# Fitting a minibinder to a deaminase domain

A binder at this site had to meet two kinds of chemistry at once. The target, a CMP/dCMP-type deaminase domain-containing protein, offered a helix that mixed leucines with charged and polar side chains, beside strands and loops bearing isoleucine, proline and tryptophan. The problem was to cover the nonpolar groups without stranding their polar neighbours away from water.

Target sequence: MRYLSGSEEKKALEYLTKVTQIALSSTCERSRCGSIIVQNDEIIGSGFNSPPQNKEESRRCSDPKESYHKKVKDTTCCVHAEQRAIIDALRNNSNQLSSSRLYFIRVDEDGIPLHAGKPYCTICSKMALDVGIEEFVLWHEDGICVYDTNEYNTLSFQYSE

Starting minibinder, 94 residues: NKNKLAFLFKLLYFMQFGDNEKKFKEFFKKQFRNFLEDFKDKLSEEEIKKLEEKYYEKMLEVFRKKKKGELSASELLEALSKIIDEAEEEAKSQ

Co-folded model of the target and the binder:
């Protein structure tokens, strides 16, 4: 991983403000998030987290998690912003996914951008590896951080508080 | 300075997508104080208020230019970055 500085940092800030705007469309009750995928200075995919198809009838946030059988592995009802950005890029720009860069932002209740936590999403990073996304960009307290996608995947399986 | 980047990012976002000067004043005051957190032991409350008033007026001028369509996103970023660097240097020199 590496922290950005200079012109790279300024460029990433421009992308992160666009991701912040996308995150405002999220209907997630826990954490509103946005993501974009960039190749050659073009946004090739974008997404925010919400229930499947953006349909409220698919929302399961009130379901008690302990009521699910142990074979139910993903009890999160919302499609992740990263997953949606990947689906969008596959649908519209699939030939540009190889060696691309993914940006992620979450916002508070007032729509103000928040620092990201450590890499945690194993599903998002596995999908990113399979489509050839090379880098993940997160905004940490110490700055804008770029992870190789393989590094992010490894760290997500090692996640601890 | 980690507080400098956070201040820059939040200002950049607010000025691109916000349109209310009263909300901007409240937002700026909070974020400016957070930005100066590392200097709180070196600066009196009076010095902080003086810096806040000075730099609020500079930022308000930039906000108004952005809302009139006089600044691109890149020009806004450069203007904000310059003003924040000036504020940091002035806070250090107190």
């Amino acid at each position: 991983m590496r922290y950005l500085s200079g012109s790279e940092e300024k460029k990433a800030l421009e992308y992160l403000t666009k991701v912040t705007q996308i995150a405002l469309s999220s209907t997630c009750e826990r954490s509103r998030c946005g993501s974009i995928i960039v190749q050659n200075d073009e946004i090739i995919g974008s997404g925010f987290n919400s229930p499947p198809q953006n349909k409220e009838e698919s929302r399961r946030c009130s379901d008690p998690k302990e009521s699910y059988h142990k074979k139910v592995k993903d009890t999160t009802c919302c499609v992740h912003a990263e997953q949606r950005a990947i689906i969008d890029a596959l649908r519209n720009n699939s030939n540009q996914l190889s060696s691309s860069r993914l940006y992620f932002i979450r916002v508070d209740e007032d729509g103000i951008p928040l620092h990201a936590g450590k890499p945690y999403c194993t599903i998002c990073s596995k999908m990113a590896l399979d489509v050839g996304i090379e880098e993940f960009v997160l905004w940490h307290e110490d700055g804008i951080c770029v992870y190789d996608t393989n590094e992010y995947n490894t760290l997500s399986f090692q996640y601890s508080e | 300075n980690k507080n400098k980047l956070a201040f820059l990012f939040k200002l950049l976002y607010f000025m691109q997508f916000g349109d209310n000067e009263k909300k901007f004043k409240e937002f700026f005051k909070k974020q400016f104080r957070n930005f100066l957190e590392d200097f709180k032991d070196k600066l009196s409350e009076e010095e902080i208020k003086k810096l806040e008033e000075k730099y609020y007026e500079k930022m308000l001028e930039v906000f108004r230019k952005k809302k009139k369509g006089e600044l691109s996103a890149s020009e806004l970023l450069e203007a904000l970055s310059k003003i924040i660097d000036e504020a940091e240097e002035e806070a250090k020199s107190q």

Every structure and every effect on binding described here was computed, not measured. Each mutant was made from the best design so far, called the parent, and compared with it.

## The aromatic patch and the target helix

The first mutant combined F9→M and S74→Y. In the binder's first helix, F9 had rested against target L13, L16, T17, I105, P113 and W139, while S74, in its fourth helix, had only grazed target E14. Relative to the parent, the pair made the predicted interaction much weaker, and it was dropped. No reliable binding pose emerged. Flexible methionine may have replaced the ring poorly, or tyrosine may have crowded the interface.

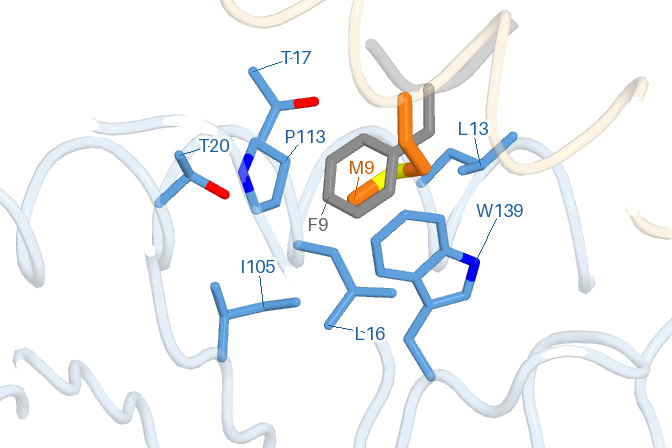
Binder F9→M among target L13, L16, T17, I105, P113 and W139, with the old side chain gray, the new one orange and target residues blue. Only one of the repeated predictions is pictured each time, with dashes for its possible hydrogen bonds; the discussion ignores those that don't recur across predictions.

The next swap, F9→D, changed that same ring alone. This binder was predicted to bind far worse, and the parent stayed. Again the complex could not be placed with confidence. Aspartate probably failed to fill the largely nonpolar patch, where its charge would also have been costly to bury.

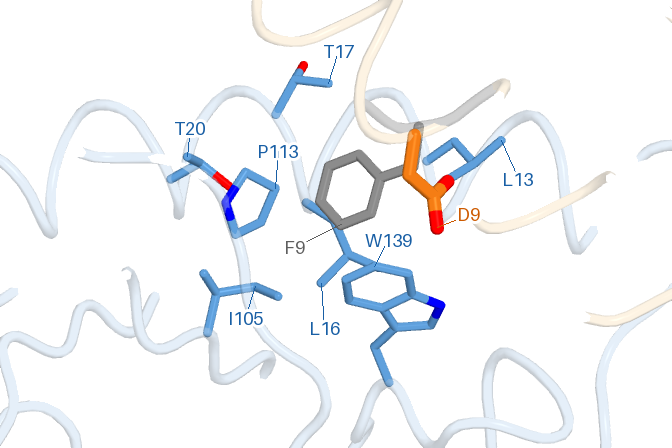
Binder F9→D, laid onto the parent's pose, near target L13, L16, I105, P113 and W139.

The swap A73→L altered a fourth-helix residue that had made no lasting contact. Carrying it, the binder formed a much stronger predicted interaction, and it became the parent. Leucine reached target E14, while binder Q16 traded its hydrogen bond to target T17 for simple packing. The larger side chain probably covered the carbon atoms of the glutamate: even a charged residue offers nonpolar surface along its stem.

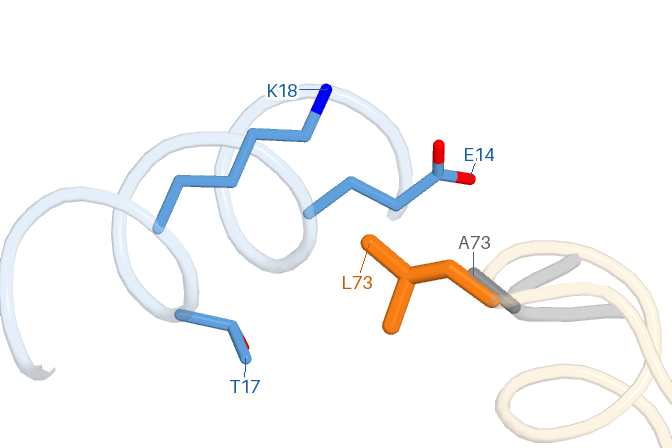
Binder A73→L beside target E14, T17 and K18.

## Along the first helix

K2→R came with F17→S. Binder K2 had formed a salt bridge with target E141, and F17 had lain against target T17 and Q21. In silico, the pair lowered affinity, so neither was kept. Arginine preserved the bridge, but serine held no steady contact, and binder Y13 moved from target T17 and Q21 toward D110 and G111. Losing the ring may have unsettled its neighbour in this parent, though the arginine could also have contributed.

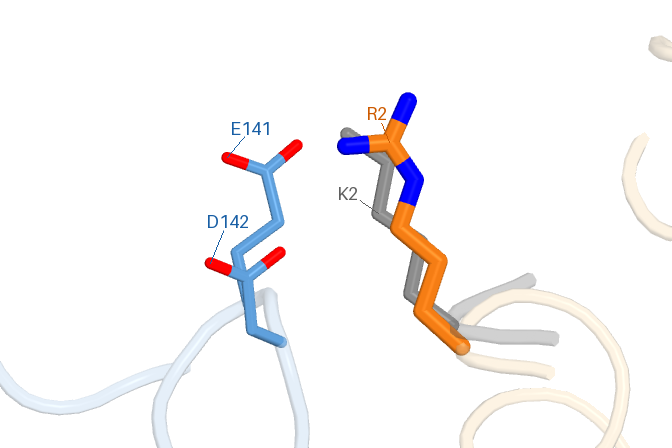
Binder K2→R beside target E141 and D142.

Y13→A and Q16→N both shortened side chains. Binder Y13 had covered target T17, T20 and Q21, and Q16 had touched T17. Relative to the parent, the swaps strengthened the predicted interaction, and both were carried forward. Alanine sat against target T20 and P113, while asparagine kept T17 and hydrogen-bonded to Q21. Binder F9 gained target T20, F14 reached I112, and F17 moved to L24. Smaller residues plausibly let the helix settle more snugly, but neither swap could be credited alone.

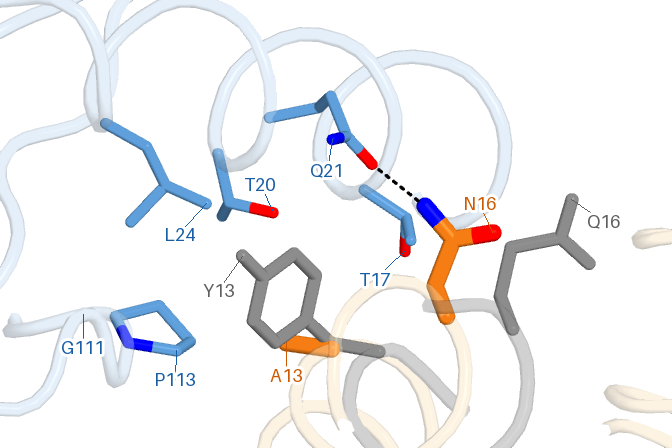
Binder Y13→A and Q16→N near target T17, T20, Q21, L24 and P113.

In the mutant with A6→E and L8→M, the old alanine had touched target W139 and the old leucine target L13. The binder was predicted to bind much worse and was set aside. Glutamate stayed against W139 and hydrogen-bonded to target H115, but methionine lost L13, and binder F9, N16 and F17 each gave up a contact. The new bond apparently could not pay for looser packing along the helix.

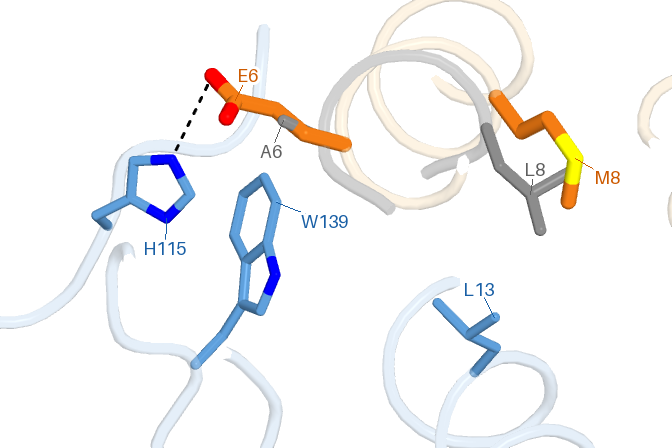
Binder A6→E and L8→M near target L13, H115 and W139.

## The edges of the interface

F17→S was next paired with S74→T. Binder F17 now lay on target L24 and G111, and S74 barely reached target E14. With these swaps, the modelled interaction roughly matched that of the parent, which was retained. Serine only brushed target Q21 and L24, while threonine hydrogen-bonded to E14. Either that bond offset the lost packing, or the ring mattered little in this parent.

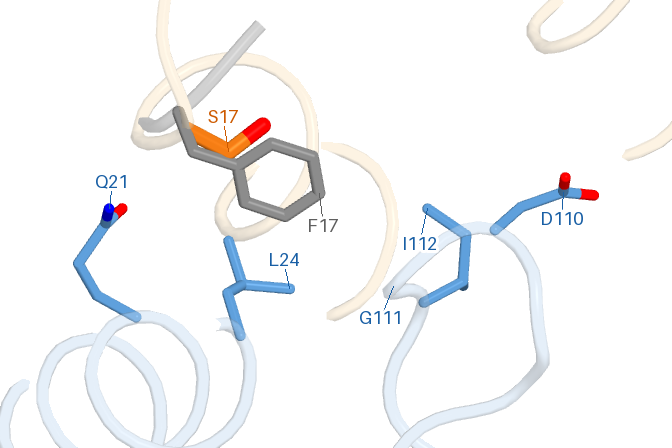
Binder F17→S near target Q21, L24 and G111.

Another mutant joined F17→S to K10→R, replacing a binder lysine that had lain across target I112, P113 and W139. Computed affinity hardly changed, and the parent stood. Arginine kept those partners and hydrogen-bonded to the backbone of P113, while serine again made only glancing contact. With two different companions, removing F17 had now cost little, suggesting that it was dispensable once positions 13 and 16 were smaller.

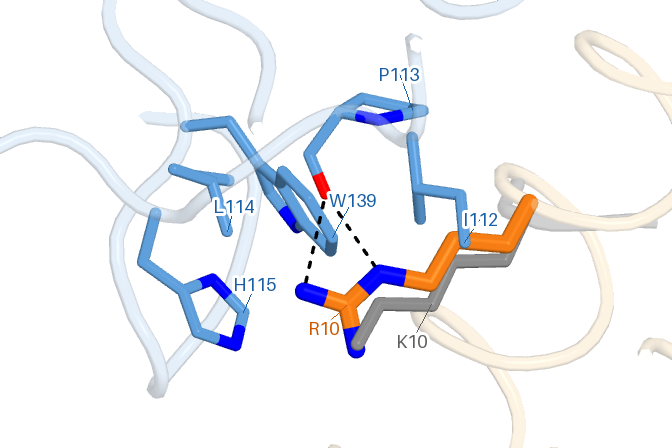
Binder K10→R beside target I112, P113 and W139.

K10→R, at the same lysine, was then combined with S81→D, at a binder serine with no steady partner. Relative to the parent, the predicted interaction was neither stronger nor weaker, and the swaps were not adopted. Arginine retained only target I112, aspartate formed a salt bridge with target K10, and binder S74 hydrogen-bonded to target E14. Such peripheral bonds may have added little because water competes for the same groups.

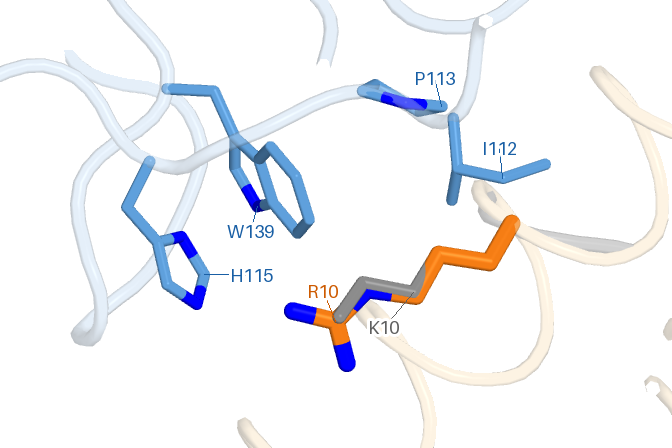
Binder K10→R near target I112, P113, H115 and W139.

## Beside the tryptophan and across the fourth helix

A6→K and F14→L changed binder residues that had touched target W139 and I112, respectively. The mutant was expected to bind far worse and was discarded. Lysine kept W139 and formed a salt bridge with target E141, but leucine lost I112. Binder A13 also slipped from target P113 toward I112, and N16 left target T17. A long, charged residue at position 6 may have displaced the helix, although the leucine's share remained unknown.

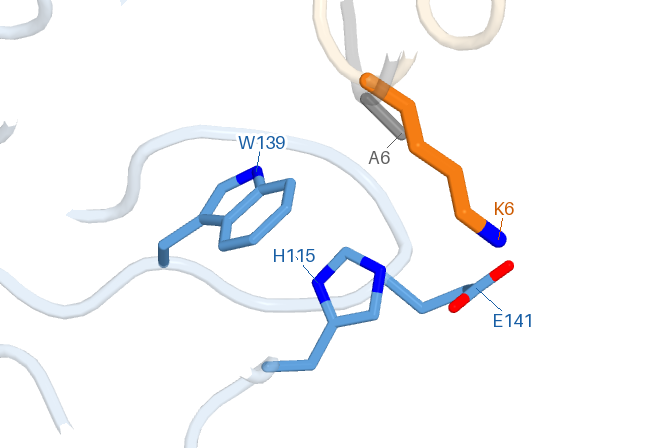
Binder A6→K near target H115, W139 and E141.

A6→D was paired with L77→F. The alanine had rested on target W139, and the leucine on target K10 and L13. Carrying both, the binder had a weaker predicted interaction, so the parent remained. Both positions kept their partners, and aspartate added a hydrogen bond to target H115, so the contacts did not explain the decline. Still, every mutant with a charge at position 6 had fared worse, hinting that alanine suited the space beside the tryptophan.

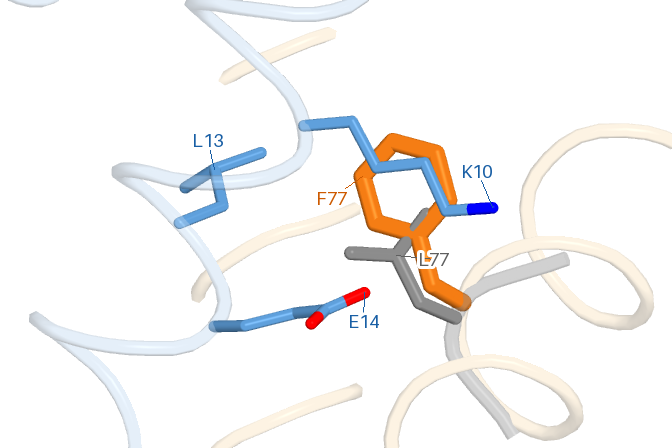
Binder L77→F beside target K10, L13 and E14.

## Around the binder's other surfaces

S72→D and L80→V altered a binder loop residue and a fourth-helix residue, neither in steady contact with the target. In silico, affinity was essentially unaltered, and the swaps were left behind. The new side chains also stayed clear of the target, which probably explained the indifference.

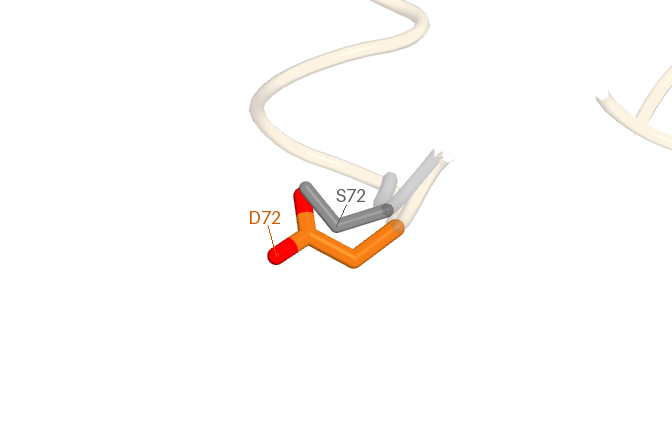
Binder S72→D, with no target residue close enough to be drawn.

K4→A removed a binder lysine that had no regular partner, while K10→R again replaced the one on target I112, P113 and W139. The predicted interaction was about as strong as that of the parent, which continued unchanged. Alanine made no lasting contact, and arginine held only I112. Across its pairings, arginine appeared tolerated at position 10 without offering an advantage.

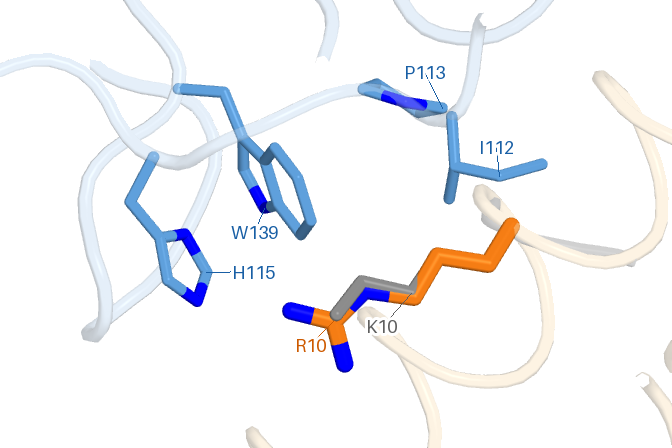
Binder K10→R alongside target I112, P113 and W139.

F27→W and L73→H came together. In the binder's second helix, F27 had touched target I112, and L73 by now spanned target E14, T17 and K18. The pair was predicted to make binding much worse and was rejected. Tryptophan kept I112, but histidine retained only E14, and binder L77 lost target L13. Given the earlier gain from leucine alone, the more polar, rigid histidine was the likelier cause, though tryptophan's bulk could not be excluded.

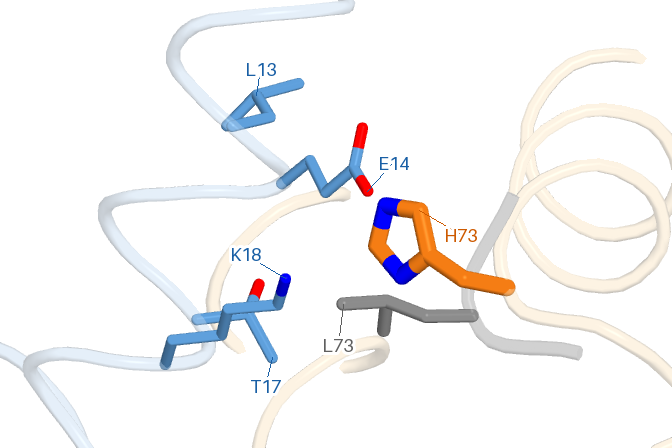
Binder L73→H near target L13, E14, T17 and K18.

N34→L changed a second-helix residue that had not engaged the target. Carrying it, the binder was predicted to interact about as well as the parent, and the swap was not kept. This leucine found no target partner, suggesting that added hydrophobicity helped only within reach of a surface to cover.

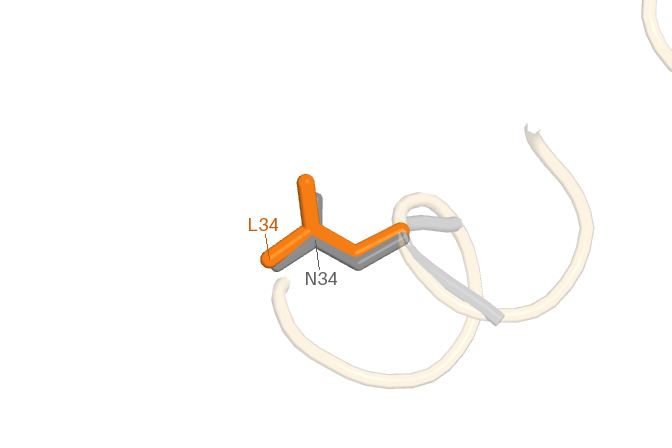
Binder N34→L, with no target residue near enough to be shown.

## The aromatic patch and its neighbours

F9→Y was combined with E78→Y. Binder F9 had contacted target L13, L16, T20, I105, P113 and W139, and E78 had formed a salt bridge with target K10. Computed affinity fell, and the parent was kept. Y9 preserved the ring's contacts and hydrogen-bonded to the backbone of target L16, whereas Y78 had no steady partner. The lost bridge, the cost of burying a hydroxyl group, or both could have been responsible.

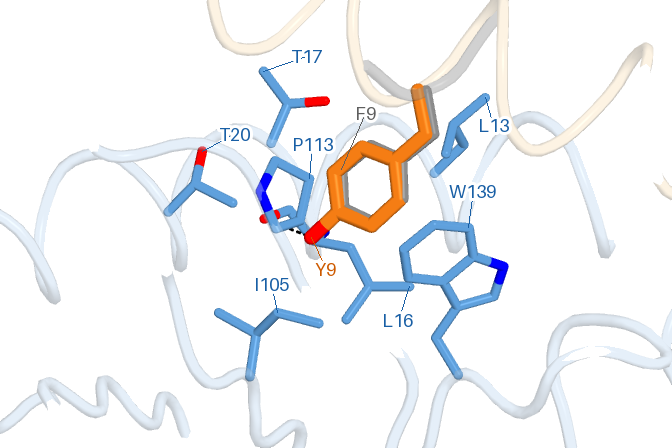
Binder F9→Y among target L13, L16, T20, I105, P113 and W139.

F9→Y, at the same ring, was also paired with L12→F, whose leucine had lain on target L13 and T17. Relative to the parent, the predicted interaction was much weaker, and neither swap was retained. The binder shifted: Y9 moved to target E9, W139, G143 and I144, F12 met L13 and W139, and binder L5 lost its usual partners. Since tyrosine had stayed in place in the previous mutant, the added bulk at position 12 probably helped force it out.

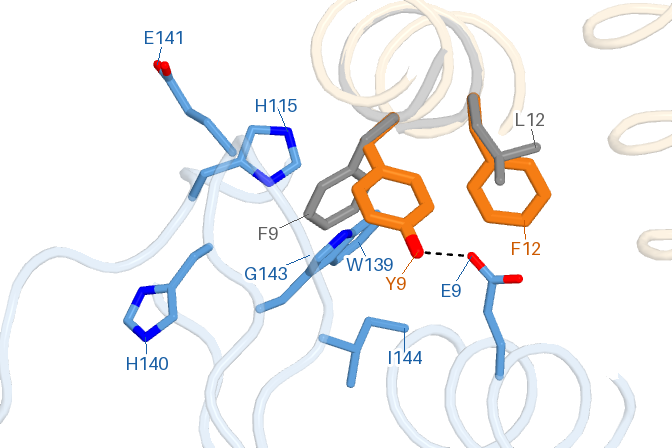
Binder F9→Y and L12→F, with the old binder laid onto the new pose, near target E9, W139, G143 and I144.

## What the target asked of a binder

The best design carried A73→L, Y13→A and Q16→N. It was predicted to bind far better than the starting design, with a confidently modelled interface.

Final sequence: NKNKLAFLFKLLAFMNFGDNEKKFKEFFKKQFRNFLEDFKDKLSEEEIKKLEEKYYEKMLEVFRKKKKGELSLSELLEALSKIIDEAEEEAKSQ

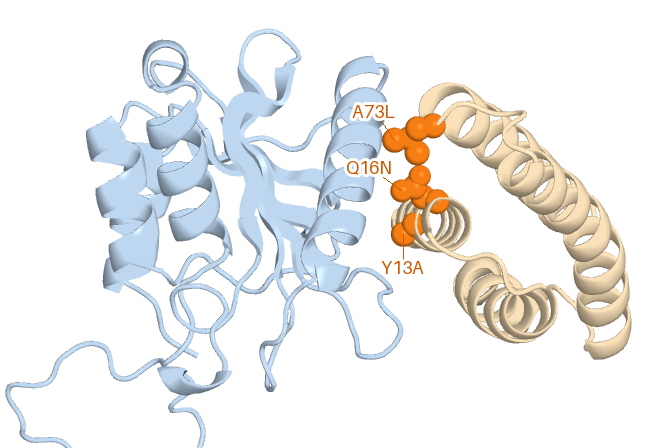
The final complex, with the target pale blue, the binder pale orange and the side chains that differ from the start as orange spheres.

The predictions favored a nonpolar core built around binder F9, set among target L13, L16, T20, I105, P113 and W139. Binder L5, L8, L12 and L77 surrounded target L13, while F14 and F27 covered target I112. Leucine at binder position 73, lying along target E14, T17 and K18, gave the clearest individual gain. Alanine at 13 and asparagine at 16 were favored as a pair, one close against target T20 and P113, the other hydrogen-bonded to Q21.

The predictions also favored keeping alanine at binder position 6 and, less certainly, the bridge from binder E78 to target K10. Binder position 10 accepted lysine or arginine, and position 17 tolerated serine in the final background. They argued against aspartate at position 9 and, from paired swaps only, against other replacements there, charge at 6, a ring at 12 and histidine at 73. Extra hydrogen bonds and salt bridges did not make up for disturbed packing.